The surface this nanobody covers is a mostly helical face of a DUF1320 domain-containing protein from Rhodobacterales, where small and hydrophobic side chains lie beside charged ones. Nothing here is measured in a lab: the structures are computed, and each effect is called from how a prediction model rates the interface.

Target sequence: MDYTSQQELETRYGRRLLVDLTDRSDEPTGVIDAAIVSAAITSAQALVDGFLANHYALPLAEVPDLVAKVTRALVIYELHIYDAPEKIAAEEKKARETLKGIGEGKIRLPIAGVEPAEKPENDVRFTKRERPMSADSMKSYI

Starting nanobody: QVQLVESGGGLVQAGGSLRLSCAASGSISRFNLVGWYRQAPGKQRELVAAIYRSGTTNYADSVKGRFTLSRDNAKNTVYLQMNSLKPEDTAVYYCNVVLSEEYWGQGTQVTVSS

Predicted complex (target, then binder):
Amino acid sequence: MDYTSQQELETRYGRRLLVDLTDRSDEPTGVIDAAIVSAAITSAQALVDGFLANHYALPLAEVPDLVAKVTRALVIYELHIYDAPEKIAAEEKKARETLKGIGEGKIRLPIAGVEPAEKPENDVRFTKRERPMSADSMKSYI
Amino acid sequence: QVQLVESGGGLVQAGGSLRLSCAASGSISRFNLVGWYRQAPGKQRELVAAIYRSGTTNYADSVKGRFTLSRDNAKNTVYLQMNSLKPEDTAVYYCNVVLSEEYWGQGTQVTVSS
Repeated sequence: MDYTSQQELETRYGRRLLVDLTDRSDEPTGVIDAAIVSAAITSAQALVDGFLANHYALPLAEVPDLVAKVTRALVIYELHIYDAPEKIAAEEKKARETLKGIGEGKIRLPIAGVEPAEKPENDVRFTKRERPMSADSMKSYI
Repeated sequence: QVQLVESGGGLVQAGGSLRLSCAASGSISRFNLVGWYRQAPGKQRELVAAIYRSGTTNYADSVKGRFTLSRDNAKNTVYLQMNSLKPEDTAVYYCNVVLSEEYWGQGTQVTVSS
């Protein structure tokens, strides 16, 4: 599942900017190079997934707005192969700070199953007490 | 703080092979993502290959079938085996790991001559 799209990038940053950033041939075509955009999205999503995987099962069932926003900020910054404008660089820095907060568990995403499949070992299973019907450990109660 | 040291870059002729290594200062089995990116002059940085904690791999289409990512948890090292190299593979290759923070190596140059 893609966290953003060329169309979302066009909506956020404008078609002209994307042409300027991606039309890199010796003879300008006047159109957005979709392969360059796609590669940037793939690269940014791999990095974003690295931060998400600490607390969320992948692939995501749906893409929260915050994930799409940070992904777009990373993509547009990456497309600036030369110096990026200060505002674009600042948005990318904020996006990386947000990703760090997600990876540290300080920012929680509104996704079903807040705790991901990767769980710390927890003795809900070392199971000090058993029941067939006992109160212990098999805590579905929370 | 994690330190990453890349090695194995160099000059090679088209069709040749190189193996990049990335040695980490901590256990690589803990990272959610371990992988390689590359950047050539005048081009954006792009993903080459990544492996997630789950064991799932992700390769760029341009390298599928030619490059193989692997990890040796006992040595805390990630490898990128690069076969059938093309001039288009010329770039600085960066090792990258992610947990709650991201860490990057300094990069190693790969140059593929025609």

Numbering is sequential along each chain, with no antibody scheme. At the start, the binder's framework lies against target S43, A46 and L47, CDR1 and CDR2 meet the stretch from D49 to N54, and CDR3 reaches F51, R96, K100 and E104. Each mutant is built on the best design so far, which I call the parent.

In the Y52R mutant, the binder's predicted hold on the target is weaker. Binder Y52, in CDR2, packs against target D49. Arginine might seem a natural partner for that aspartate, but the mutant has no reliable pose. Perhaps the site suits a flat ring better than a flexible, charged chain.

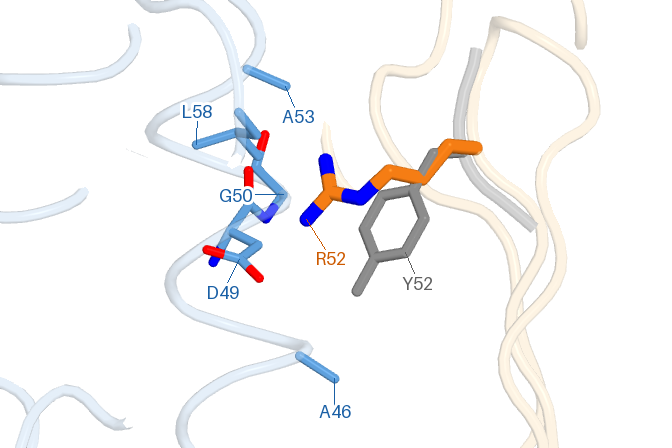
Y52R laid onto the parent's pose near target A46, D49 and G50, with the old side chain gray, the new one orange and target residues blue. Dashes in these pictures mark polar contacts in a single prediction; a bond that most other predictions lack is treated as absent in the text.

The mutant with L33S and S100Y is predicted to bind much more strongly than the parent. In CDR1, leucine 33 rests on target G50, which serine only grazes. In CDR3, tyrosine 100 packs against target E104 as serine did, with more surface to offer. The pose shifts, and binder N32 and Y37 lose hydrogen bonds to the backbone of target G50 and S43, respectively. These contacts don't explain so large a gain, and neither replacement can be credited alone. Both carry forward.

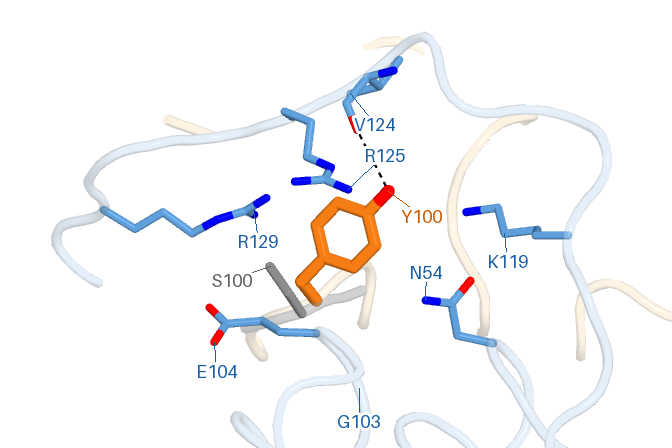
S100Y, with the old binder laid onto the new pose, near target N54, G103 and E104.

T56S with E102W: probable impairment, and a large one. Binder T56, in CDR2, has no consistent target contact, whereas E102, in CDR3, packs on target F51 and forms a salt bridge with R96. Tryptophan gives up that charge and adds bulk, and no dependable pose emerges.

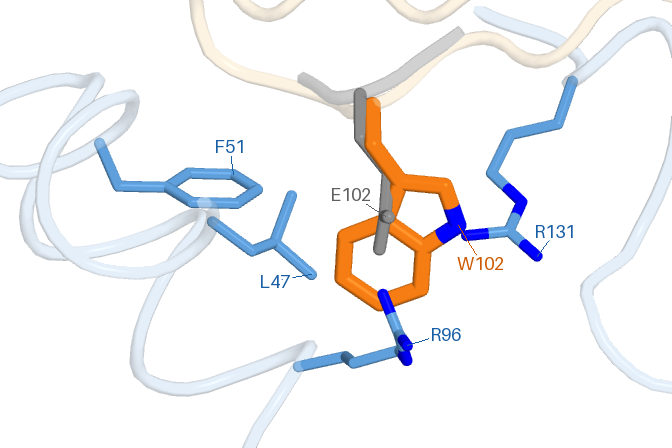
E102W, from the mutant with T56S, laid onto the parent's pose near target L47, F51 and R96.

Set against the parent, the mutant with S54T and E102W shows far inferior predicted binding. Binder S54 is another CDR2 residue without a regular partner, and the complex is again uncertain. Suspicion falls on the shared replacement, which removes the salt bridge to target R96.

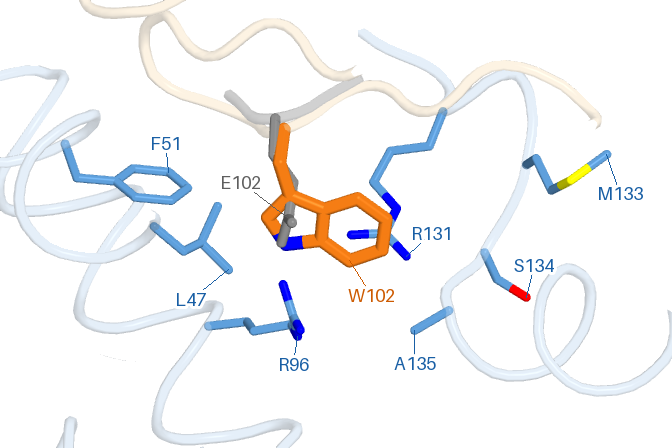
E102W, from the mutant with S54T, laid onto the parent's pose beside target L47, F51 and R96.

Predicted affinity for the E101D mutant goes up. This CDR3 glutamate packs against target K100 and forms a salt bridge with it, but also sits near the like charge of target E104. Aspartate, one methylene shorter, keeps both interactions with K100 and, in a shifted pose, is no longer close to E104. Less repulsion is a plausible reason for the gain. D101 joins the parent.

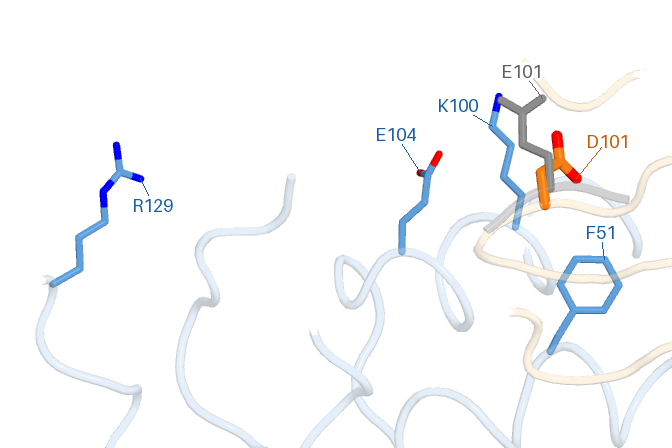
E101D near target F51, K100 and E104.

With E102W alone, the binder's modelled hold is much weaker. The parent's glutamate packs on target F51 and R96 and pairs with the arginine's charge, while the tryptophan mutant cannot be placed with confidence. In this parent, that replacement is enough to cause the loss.

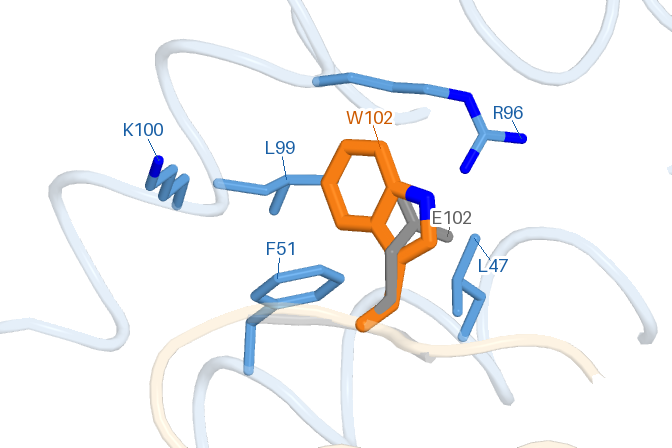
E102W laid onto the parent's pose among target L47, F51, R96 and K100.

The T56S mutant is expected to bind about as strongly as the parent. The pose moves, but neither threonine nor serine steadily touches the target, so the missing methyl group seems to matter little. The parent keeps T56.

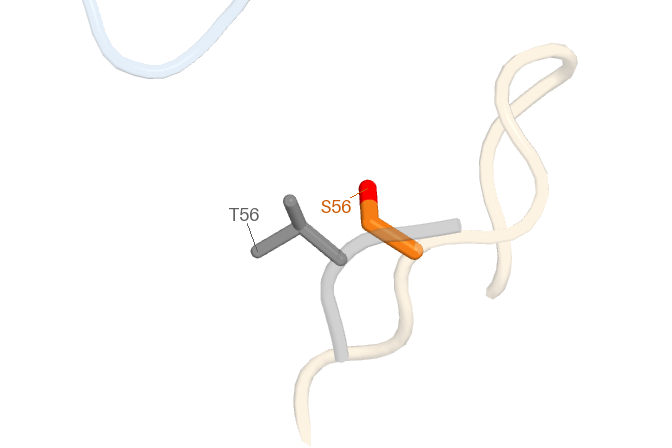
T56S, with no target residue close enough to be drawn.

F31I with E102W: probable severe impairment. Binder F31, in CDR1, has no lasting target contact, and the mutant has no trustworthy pose. Shrinking it to isoleucine evidently does not offset losing the glutamate that faces target R96.

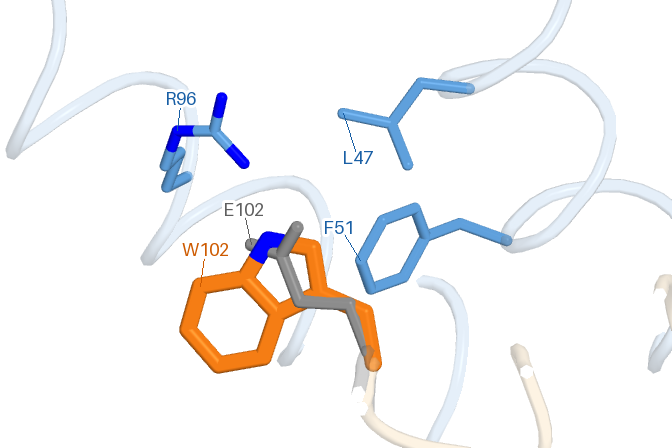
E102W, from the mutant with F31I, laid onto the parent's pose by target L47, F51 and R96.

Compared with the parent, the mutant with S33W and R53K is far inferior in computed binding. Where binder S33 just brushes target G50, tryptophan packs on target A46 and L47 in a different pose. In CDR2, R53 packs on target A117, while the lysine finds no stable partner. The large ring may force the binder to reseat, though the two replacements are not separated here.

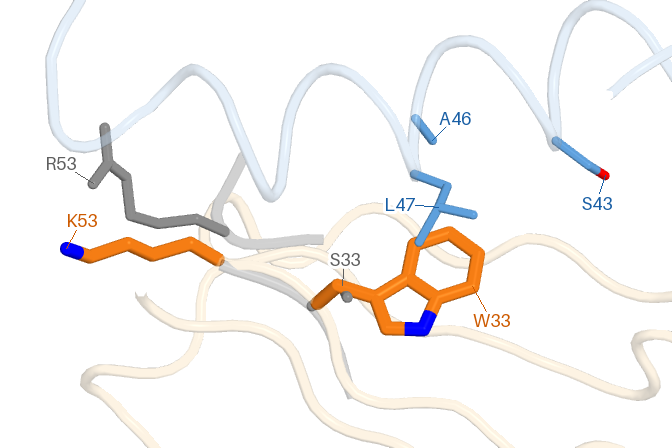
R53K and S33W, with the old binder laid onto the new pose, near target S43, A46 and L47.

Predicted affinity for the S54T mutant stays about the same. The pose shifts, but binder position 54 has no steady target contact with or without the added methyl group. The parent is unchanged.

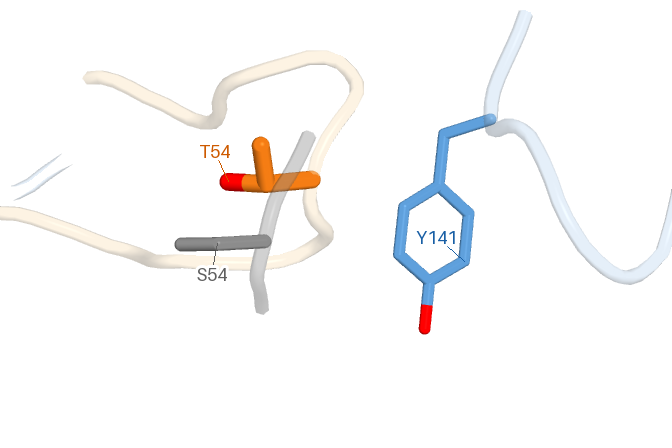
S54T, shown with target Y141.

In the mutant combining V34M, L99F, Y100G and D101E, the predicted hold is much weaker. Binder V34, in CDR1, makes no regular contact, and L99, in CDR3, only skims target Y141. Glycine removes the ring that packs on target E104 and may loosen the loop, while glutamate 101 restores the less favored acid opposite target K100. With no credible pose, the blame cannot be divided.

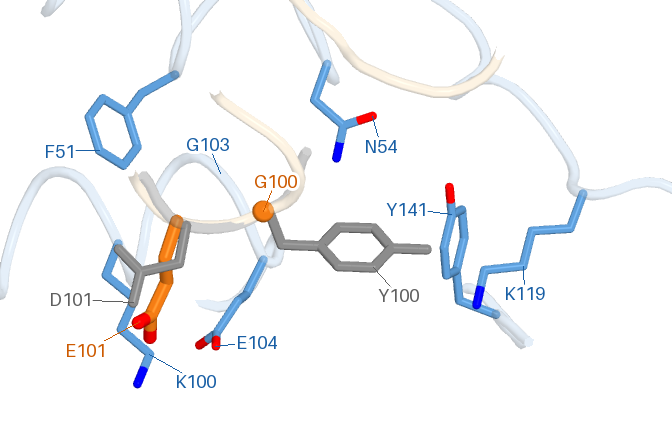
Y100G and D101E laid onto the parent's pose near target F51, K100 and E104.

The Y100F mutant is predicted to bind far less strongly than the parent. Tyrosine packs on target E104, whereas phenylalanine loses that contact and hydrogen-bonds through its backbone to target R96. The pose shifts, bringing binder Y52 against target A53 and L58. A polar tip may suit these charged surroundings, but the contacts don't show why one hydroxyl matters so much.

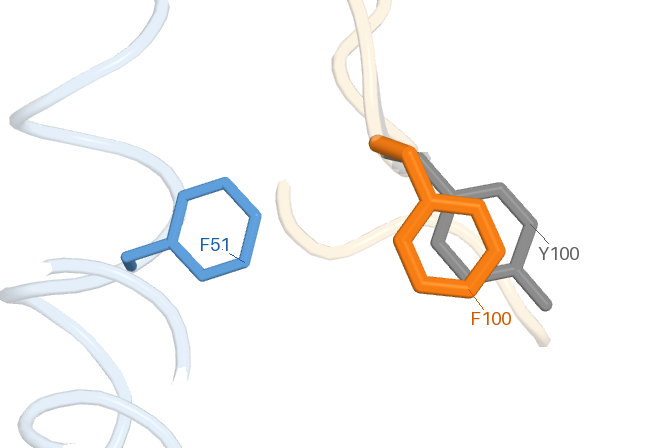
Y100F, with the old binder laid onto the new pose, beside target F51.

R30Y, N32H, Y52F and E102Q together: probable heavy impairment. In CDR1, binder R30 lightly touches target Y141 and N32 packs on target N54. Binder Y52 lies on target D49 and G50 and hydrogen-bonds to the A46 backbone, which a phenylalanine side chain cannot do. Glutamine 102 lacks the charge to pair with target R96. Any of these could contribute, and there is no reliable pose to tell them apart.

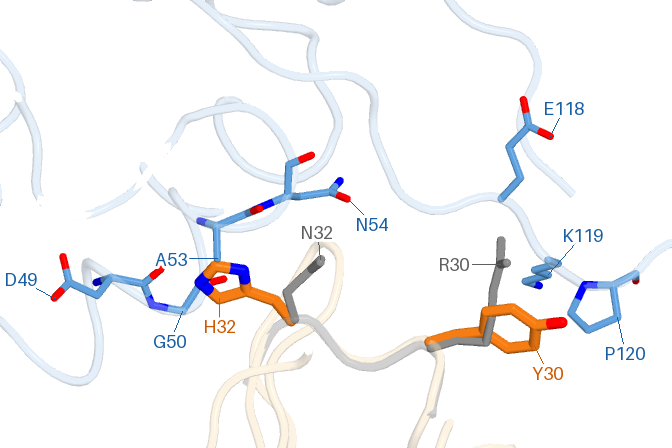
R30Y and N32H laid onto the parent's pose near target D49, G50, A53 and N54.

When the mutant with R53K, S54T, Y100S and E102W is set against the parent, its predicted binding is superior. The pose shifts, and binder W102 packs among target L47, F51, L74, E92 and R96, a partly hydrophobic patch that suits an indole ring. The salt bridge to R96 passes to binder D101. Serine 100, the starting residue restored, only grazes target F51, K100 and E104.

In CDR2, K53 gives up the arginine's contact with target A117 to pack on target A53 and hydrogen-bond to N54. Binder T54 now packs on A53 too, and binder Y52 adds contacts with target A53 and L58. Every earlier W102 mutant retains Y100, so a small residue there may let the tryptophan settle. That is an inference, since the CDR2 replacements could also matter. All four carry forward.

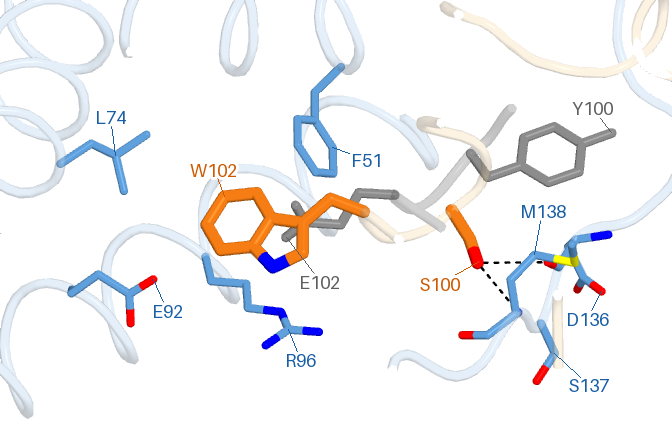
E102W and Y100S near target F51, L74, E92 and R96.

Predicted affinity for the S100Q mutant goes down sharply. The serine's light contacts with target F51, K100 and E104 give way to a hydrogen bond from the glutamine's backbone to target R96, in a different pose. This fits the idea that position 100 should be small when 102 is tryptophan. The parent keeps its serine.

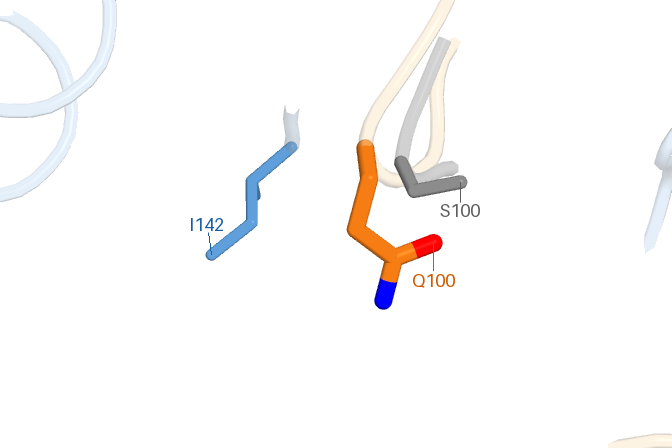
S100Q, with the old binder laid onto the new pose, shown with target I142.

The best design overall differs from the start by L33S, R53K, S54T, E101D and E102W. It has a confidently modelled interface and is predicted to bind far better than the starting nanobody.

Final sequence: QVQLVESGGGLVQAGGSLRLSCAASGSISRFNSVGWYRQAPGKQRELVAAIYKTGTTNYADSVKGRFTLSRDNAKNTVYLQMNSLKPEDTAVYYCNVVLSDWYWGQGTQVTVSS

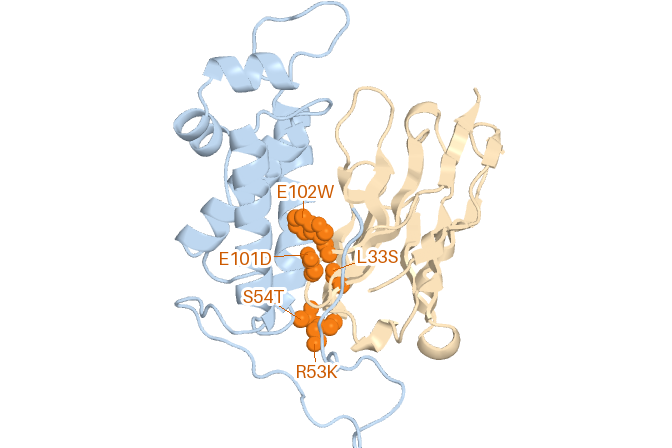
The whole final complex, with the target pale blue, the binder pale orange and side chains that differ from the start as orange spheres.

For this target, the predictions favor a short acid at binder 101, reaching target R96 and K100 while staying clear of E104. They favor tryptophan at binder 102, against target L47, F51 and L74, but only as tested alongside binder S100, K53 and T54. With binder Y100, glutamate is preferred at 102. In CDR2, they favor tyrosine at 52, lying over target D49 and G50, with K53 and T54 meeting target A53.

Binder N32 and V98 cover target G50, F51 and N54 between them. In the framework, binder Y37, L47 and W104 pack along target S43 to L47, Q44 hydrogen-bonds to target R24 and I36, and R45 pairs with target E78. None of these is varied alone, so their importance is inferred from contacts. The predictions argue against arginine at binder 52, phenylalanine or glutamine at 100 in the parents tried, and, less certainly, a bulky residue at 33.